The target is a lipoprotein from Halobacillus, possibly a single domain of it: MKGWSITAFLALLLLCSCSNQERYIYEGDSEHWHGELEVNVTEKETTKDFALLFNGDVEELEEAGYVEYEYEMNTSTGNGEITLKHTPENGTFTHHSGSNSTMFNSDQTIRVTVEWGENKEEFVLKK

The starting antibody Fv, whose residues are numbered sequentially along each chain and prefixed H: or L: (target residues have no prefix), is: VH: EVQLQQSGPELVKPGASVKVSCKASGYLSSFDFMYWVKQNHGESLEWIAYIIAYNGKAFYNQKFQGKATVTLDKSSSTAFMHLNSLTSEDSAVYYCARLRFNYFFWGQGTLVTVSA VL: QAVVTQESALTTSPGETVTLTCRSSTGAVTESDGPNWVQEKPDHLFSGLIGVANNRVPGVPARFSGSLTGDKAVLTITGAQTEDEAIYFCALVYKRQRVFGGGTKLTVL

The two are predicted to dock like this:
């Protein structure tokens, strides 16, 4: 330690900090849905991966013909609408987004709304 | 980052069974799906089955119904595929592939050789 | 039942943009078909490239992109490099099964 120059030590520290990542996972359930949001924060970007799994009979999704969803966070939202040609292989719907922001407040809850056919459910994802 | 480590190659005789393992790094979440894929001699790929980490429910390609059985041990983050009544047509490389949200991450493959 | 069709082989040069296509025998490819793309390099080394929502897998170079164009899924390599020489598979969902195409062998000369 004392044999190392301060300059070499600082350079090593800078290299080690270049790829830091933080990962946050939020989960929650409604009567028919399980939801998860994974947020990855790096020094360059924040990415969000949202997923919904239908707990009921997949034939109900086929009869509805579509699924609409929205998730809301304090500073951003995500949404999707899928017109079903075939039942998804595992009853799962996903959404990905990213931003150049590296600021993310992990102390929040996510509100989810899902509509399919004449049904609507709302629930919350928490850490 | 997600890494998958599969068990080593198997050399077995016709009529035998094998069990291939696939250990995921880290913990499996609710939205991890473990797929099993066969790569045939002609380089074609066939999915065999998948299992959902959230509820342990497995779904099979009809072609492999009765041939393959997949299970998941969440406490060890390890998926298993059991192949029974092996014939030379089962000789192939078998892959696990972890679907996490929208992304597939592949294991290194397990060579199964069925030879008299 | 469903057949997923890809070009058997394509040749490109370094720096060129190349497109690979993925068609379904059951109709136009949509988001509900969950198209994904996988690269196979020598010694059976498989790596995911494009996920089921046409998003690039984390760590995959930006020159790779996926899209839905017309009636097919498309993988685009913008500015191909010699290390992109590989076999590329697409897969689509049909009746709760993920069906693979035959793969496209890309040669970069």
């Amino acid at each position: 330690m004392k044999g190392w120059s301060i300059t070499a030590f600082l350079a090593l520290l800078l290299l080690c900090s270049c790829s830091n990542q933080e990962r946050y996972i939020y989960e929650g359930d409604s009567e028919h849905w399980h939801g998860e949001l994974e947020v990855n924060v790096t020094e360059k970007e924040t990415t969000k991966d949202f997923a919904l799994l239908f707990n009921g009979d997949v034939e109900e999704l086929e009869e509805a013909g579509y699924v609409e969803y929205e998730y809301e966070m304090n500073t951003s939202t995500g949404n999707g609408e899928i017109t079903l040609k075939h039942t998804p292989e595992n009853g799962t719907f996903t959404h990905h987004s990213g931003s150049n922001s590296t600021m993310f407040n992990s102390d929040q809850t996510i509100r989810v709304t899902v509509e399919w056919g004449e049904n609507k459910e709302e629930f919350v994802l928490k850490k | 980052e997600v890494q998958l480590q599969q068990s080593g190659p198997e050399l077995v005789k016709p009529g035998a069974s094998v069990k291939v393992s696939c250990k995921a790094s880290g913990y499996l979440s609710s939205f991890d799906f473990m797929y099993w894929v066969k790569q045939n001699h002609g380089e074609s790929l066939e999915w065999i089955a998948y299992i959902i980490a959230y509820n342990g429910k497995a779904f099979y390609n009809q072609k492999f119904q009765g041939k393959a059985t997949v299970t998941l041990d969440k406490s060890s983050s390890t998926a298993f595929m059991h192949l029974n009544s092996l014939t030379s047509e089962d000789s192939a490389v078998y892959y696990c592939a972890r679907l996490r949200f929208n992304y597939f991450f592949w294991g290194q493959g397990t060579l199964v050789t069925v030879s008299a | 039942q469903a057949v997923v069709t890809q070009e058997s082989a394509l040749t490109t040069s370094p720096g060129e943009t190349v497109t690979l296509t993925c068609r379904s025998s059951t109709g136009a490819v949509t988001e509900s078909d969950g198209p994904n793309w996988v690269q196979e390099k020598p010694d059976h080394l498989f790596s995911g490239l494009i996920g089921v929502a046409n998003n690039r897998v984390p760590g995959v170079p930006a020159r790779f992109s996926g899209s839905l164009t017309g009636d097919k899924a498309v993988l685009t390599i913008t500015g191909a490099q010699t290390e992109d020489e590989a076999i590329y598979f697409c897969a689509l969902v049909y009746k709760r099964q993920r069906v693979f195409g035959g793969g496209t062998k890309l040669t970069v000369l």

All structures and changes in binding described here are computed from modelled interfaces rather than measured.

The first round combines Y to F at position H:54 with S to K at position L:32, and the variant scores below the starting design. Originally, H:Y54 lies against H34 and L53 and hydrogen bonds to D29, while L:S32 grazes I82, T83, K85 and H86. The variant cannot be placed reliably, so its contacts are unknown. Either the missing hydroxyl or a new positive charge near K85 could be responsible. The starting design remains the template, the best design so far, on which each new variant is built.

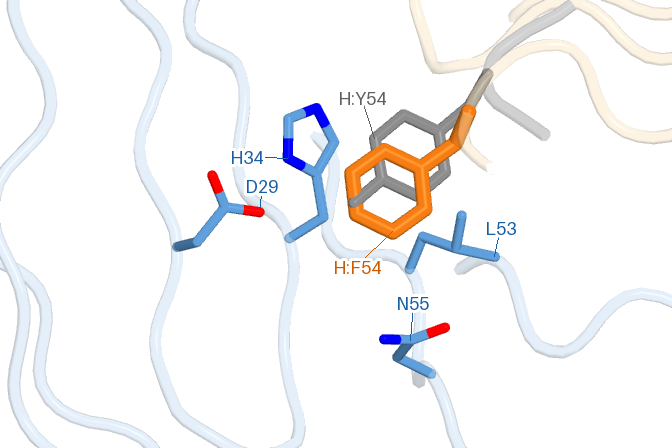
Y to F at H:54 is shown with the old side chain gray, the new one orange, and target residues D29, H34, L53 and N55 blue. These views use one predicted model apiece and draw its polar contacts as dashes; the text counts only contacts that most of the models share.

Round two pairs S to R at position L:32 with V to Y at position L:93, and the predicted effect is negative. In the template, L:V93 rests against E89; for the variant, the pose is again uncertain. Both rounds put a long, basic side chain near K85, which suggests repulsion or crowding, although the bulky tyrosine may also contribute. Neither substitution is kept.

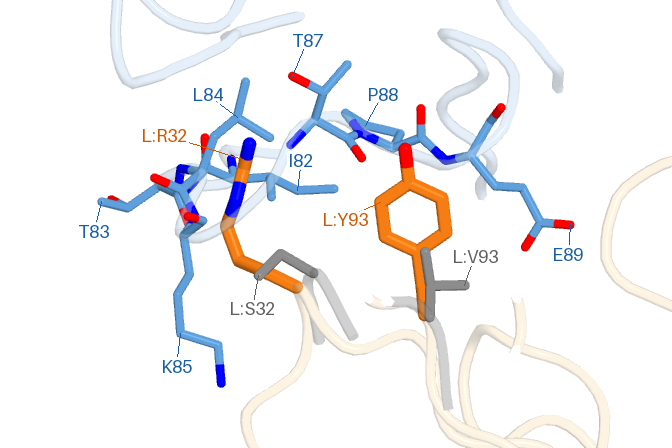
S to R at L:32 and V to Y at L:93 are overlaid on the earlier pose, beside target residues I82 to K85 and T87 to E89.

In round three, F to V at position H:31 and Y to F at position H:54 give a better predicted binder. H:F31 spreads across a broad patch that includes H34, E36, A51, L53 and T92, whereas valine touches only E36 and A51. H:F54 gives up the hydrogen bond to D29 but stays against H34 and L53 and also reaches N55. A compact side chain at H:31 may fit this partly polar strand surface more comfortably, though the two effects cannot be separated. Both substitutions enter the template.

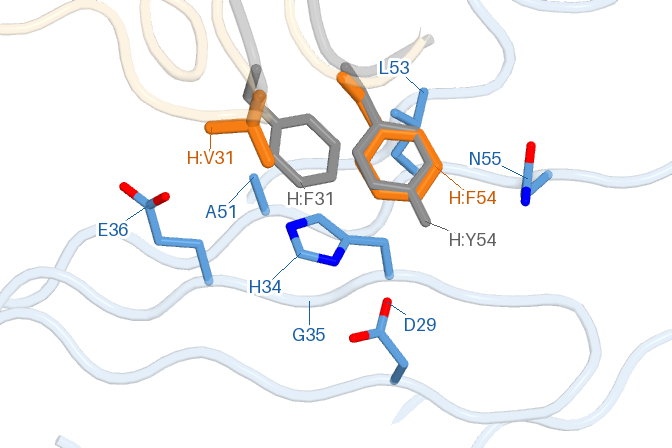
F to V at H:31 and Y to F at H:54 appear with target residues including D29, H34, E36, A51 and L53.

Round four introduces Y to R at position L:94, which is predicted to be tolerated. The tyrosine only brushes H86, and the arginine finds no lasting partner. Elsewhere, K85 loses its hydrogen bond to the L:A28 backbone and its salt bridge to L:D33, apparently at little net cost. With no gain, the template is unchanged.

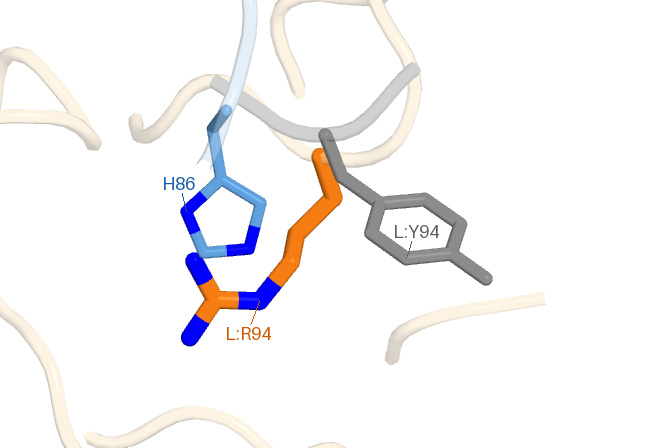
Y to R at L:94 is drawn with target residue H86.

With S to F at position H:29 and F to L at position H:101, the fifth variant scores below the template. H:F29 trades the serine's hydrogen bond to E36 for packing against I25, E36 and E38. At H:101, the ring covers E36, E38, D49, F50 and A51, but leucine reaches only D49. H:Y103 also loses its hydrogen bond to D49, although the H:S30 backbone gains one to E36. The missing hydroxyl and the reduced coverage of the strands are both plausible costs, and the pair is dropped.

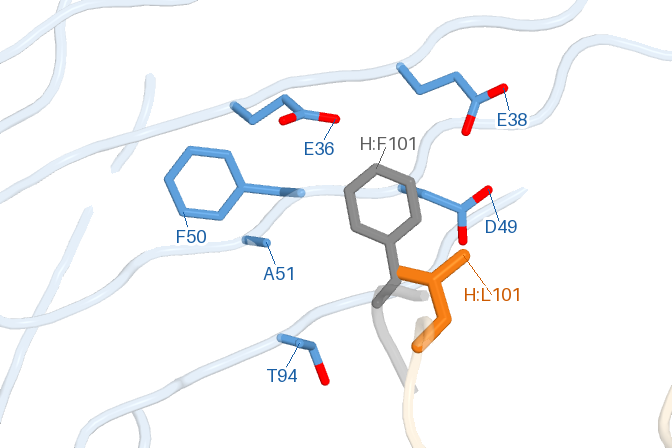
F to L at H:101 is shown among target residues E36, E38, D49, F50, A51 and T94.

Round six makes a single substitution, V to I at position L:93, and the predicted effect is neutral. Isoleucine preserves the contact with E89 and extends to P88. There seems to be room for an extra methyl group beside this target loop but little benefit in filling it, so valine stays.

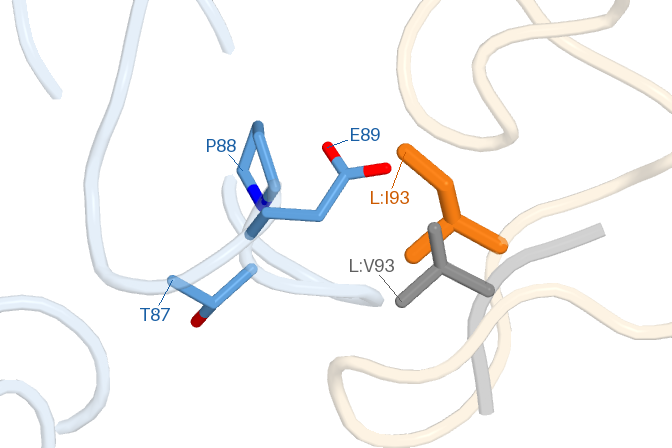
V to I at L:93 appears beside target residues T87, P88 and E89.

Round seven, F to S at position H:33 with Y to K at position H:50, scores level with the template. H:F33 leans on L53 and N90, whereas serine hardly reaches N90. H:K50 retains the tyrosine's hydrogen bond to the E89 backbone and adds one to N90, as does H:Y35, while the links from L:A28 and L:D33 to K85 disappear. New polar contacts may be offsetting lost packing. The pair is not adopted.

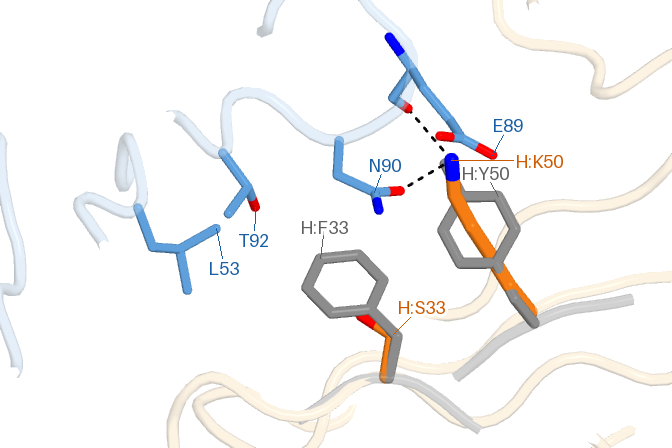
F to S at H:33 and Y to K at H:50 are drawn with target residues L53, E89, N90 and T92.

In round eight, A to S at position L:53 is predicted to be advantageous. The local contacts do not explain this, since alanine skims T94 and serine makes no persistent contact in this model. The gains lie elsewhere: H:F33 meets T92, H:Y35 hydrogen bonds to N90, and L:R96 forms a backbone-to-backbone hydrogen bond with T87. The effect may therefore be indirect, through the way the Fv settles on the target. L:S53 is carried forward.

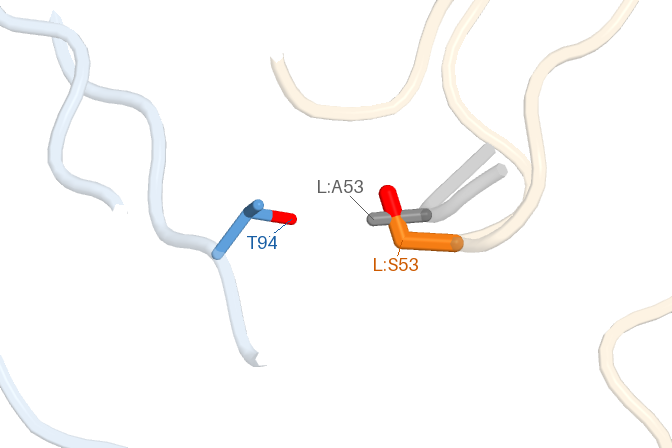
A to S at L:53 is shown with target residue T94.

Round nine, R to H at position L:98, is predicted to destabilize the complex severely. Arginine lies against E89 and forms a salt bridge with it, whereas the shorter, mostly uncharged histidine has no stable contact with the target. H:Y35 also loses its hydrogen bond and packing with E89, and new contacts from H:Y27 to R23 and from L:S32 to H86 do not compensate. Because the substitution stands alone, it is good evidence that pairing with E89 anchors the modelled interface. The arginine is retained.

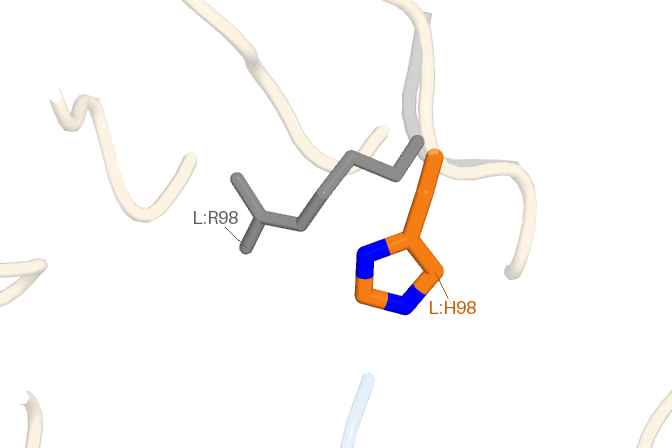
R to H at L:98 is shown with the old binder laid onto the new pose and no target residue near enough to draw.

Round ten joins F to L at position H:101 with D to G at position L:33, yielding a poorer predicted binder. Leucine touches D49 and T94 but abandons E38, F50 and A51. Glycine removes the salt bridge to K85, and the overall pose shifts. Leucine at H:101 has now accompanied two declines, which suggests that it replaces the flat ring poorly, although neither round isolates it. The template stands.

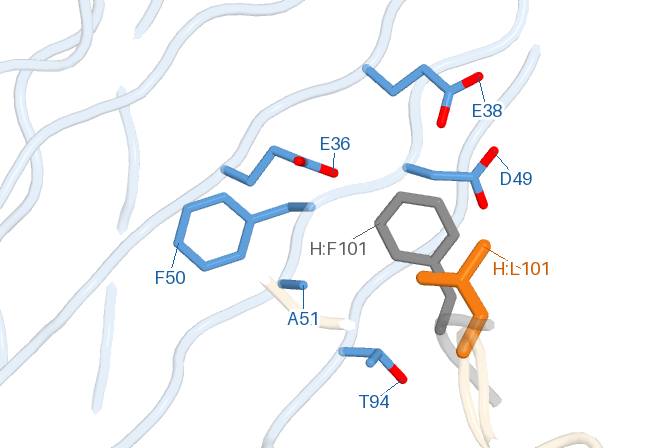
F to L at H:101 appears with target residues E36, E38, D49, F50, A51 and T94.

For round eleven, I to L at position H:52 and Y to F at position L:94, the predicted effect is negative. H:L52 sits against L53 and N90, where isoleucine only grazes L53, and either ring at L:94 makes marginal contact with H86. However, H:Y35 loses its hydrogen bond to N90, and H:Y50 loses its hold on N90 and the E89 backbone. The differently branched leucine may gain contact at its neighbours' expense. Both substitutions are set aside.

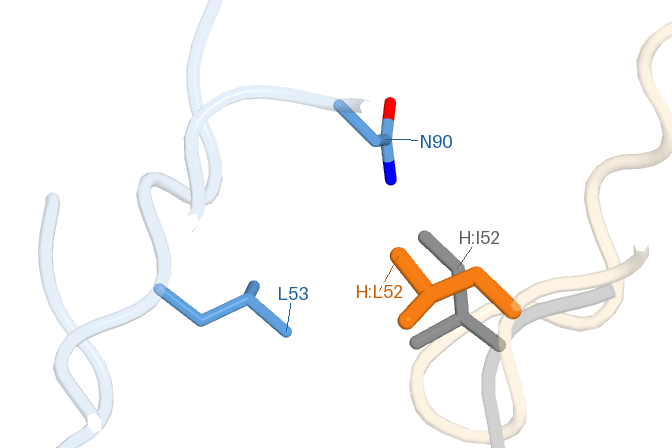
I to L at H:52 is drawn beside target residues L53 and N90.

In round twelve, S to W at position H:29 with S to G at position L:32 scores far below the template. Tryptophan lies across R23, I25 and E36 but lacks the serine's hydrogen bond to E36, and the adjacent H:S30 loses its bond to H34. Glycine exchanges faint contacts along I82 to K85 for a faint one with H86. The hydrogen bonds from H:Y35 to N90 and from L:R96 to T87 also vanish. As in round five, an aromatic residue at H:29 seems a poor trade for a small donor, though glycine may also loosen its own loop. Both serines stay.

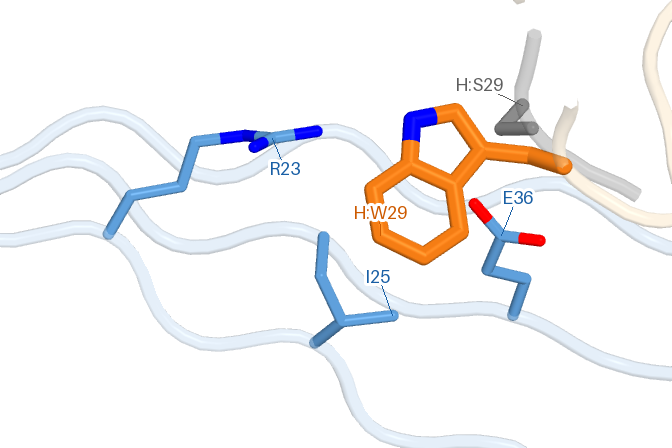
S to W at H:29 is shown with target residues R23, I25 and E36.

Round thirteen combines Y to K at position H:50 with F to M at position H:101 and is predicted to be tolerated. Lysine again hydrogen bonds to N90 and the E89 backbone. Methionine gives up E38, F50 and A51 and touches D49 and T94, as leucine does in round ten, so coverage at H:101 cannot alone decide the outcome. The lysine, or new contacts from H:Y27 to R23 and E38, may make up the difference. The template does not change.

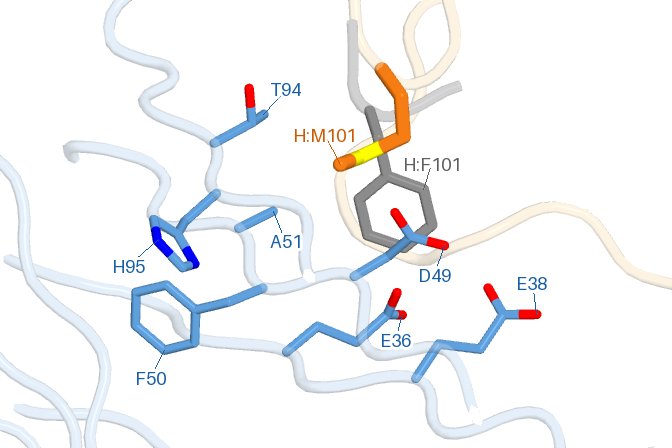
F to M at H:101 appears among target residues including E38, D49, F50, A51 and T94.

The substitutions of round fourteen, S to H at position H:30 and Y to D at position H:50, are together predicted to be damaging. H:S30 hydrogen bonds to E27, H34 and E36, while histidine merely rests against H34. Aspartate at H:50 loses the tyrosine's packing and backbone hydrogen bond and brings a negative charge close to E89, and H:Y35 loses contacts with the same loop. Either the broken polar network or the repulsion could account for the decline, and neither substitution is kept.

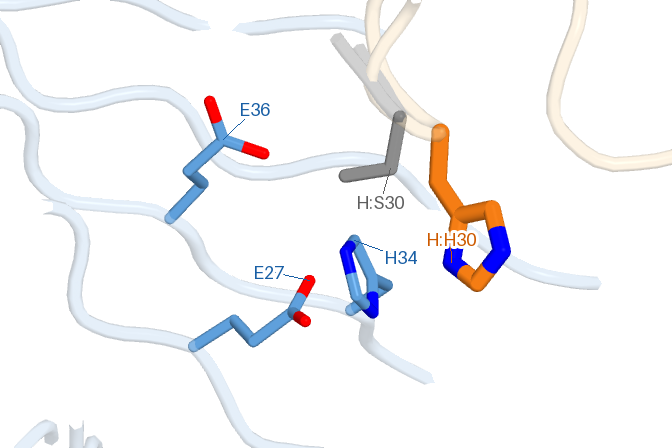
S to H at H:30 is drawn with target residues E27, H34 and E36.

Round fifteen makes S to A at position H:29 and F to V at position H:54, producing a poorer predicted binder. The alanine side chain cannot hydrogen bond to E36, and valine scarcely reaches H34 and L53, where the ring sits snugly. Every replacement of H:S29, large or small, loses the same bond and accompanies a decline. This points to the hydroxyl, although a second substitution is always present. The template is kept.

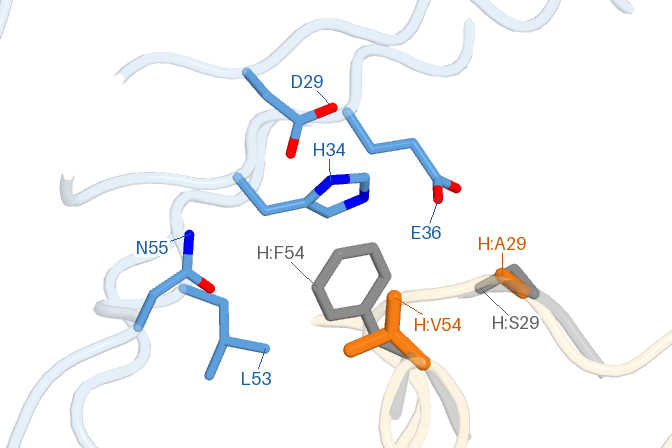
S to A at H:29 and F to V at H:54 are shown with target residues D29, H34, E36, L53 and N55.

In round sixteen, F to Q at position H:33 and N to Q at position H:102 are predicted to stabilize the complex. H:F33 offers only packing against L53, N90 and T92, whereas glutamine stays against N90 and hydrogen bonds to both N90 and T92. H:Q102 touches T94 as asparagine does, and H:F101 regains contact with E36. Matching an amide to two polar target side chains is an attractive explanation, but the credit belongs to the pair, and both are adopted.

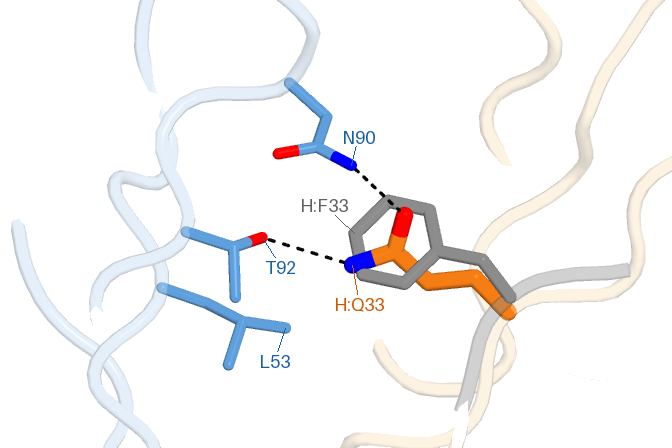
F to Q at H:33 appears beside target residues L53, N90 and T92.

The best design carries H:V31, H:Q33, H:F54, H:Q102 and L:S53. It scores far above the starting design, and its interface is predicted with confidence. In this model, L:S53 also forms a hydrogen bond to T94.

Its sequence is: VH: EVQLQQSGPELVKPGASVKVSCKASGYLSSVDQMYWVKQNHGESLEWIAYIIAFNGKAFYNQKFQGKATVTLDKSSSTAFMHLNSLTSEDSAVYYCARLRFQYFFWGQGTLVTVSA VL: QAVVTQESALTTSPGETVTLTCRSSTGAVTESDGPNWVQEKPDHLFSGLIGVSNNRVPGVPARFSGSLTGDKAVLTITGAQTEDEAIYFCALVYKRQRVFGGGTKLTVL

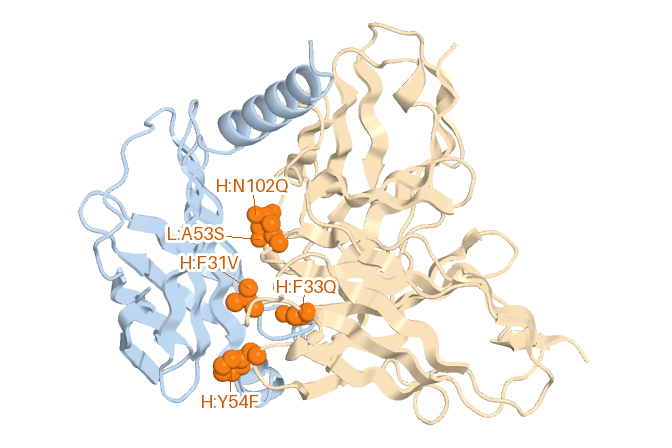
The final complex is shown with the target pale blue, the binder pale orange, and the side chains that differ from the start as orange spheres.

Taken together, the predictions favor a binder that surrounds the target loop at E89 and N90 with positive charge and hydrogen bond donors. The clearest requirement is the salt bridge from L:R98 to E89. H:Y35 and H:Y50 support it, and the amide of H:Q33 extends the network across N90 and T92. Lysine appears acceptable at H:50, where it preserves the bond to the E89 backbone, and valine or isoleucine serves at L:93.

On the target's strands, the predictions favor small hydroxyl side chains at H:29 and H:30, facing E27, H34 and E36, with a compact valine at H:31. Phenylalanine suits H:54, over H34 and L53, and H:101, over E38 and D49 to A51, although methionine is tolerated at H:101 alongside H:K50. Serine is preferred to alanine at L:53, near T94.

The predictions argue most directly against removing the positive partner of E89. With less certainty, because the evidence comes from paired substitutions, they disfavor an acid at H:50, replacement of the serines at H:29, H:30 and L:32, leucine at H:52 or H:101, and valine at H:54. Added packing is not enough in itself, and it tends to accompany poorer predicted binding when it displaces established hydrogen bonds to E36, E89 or N90.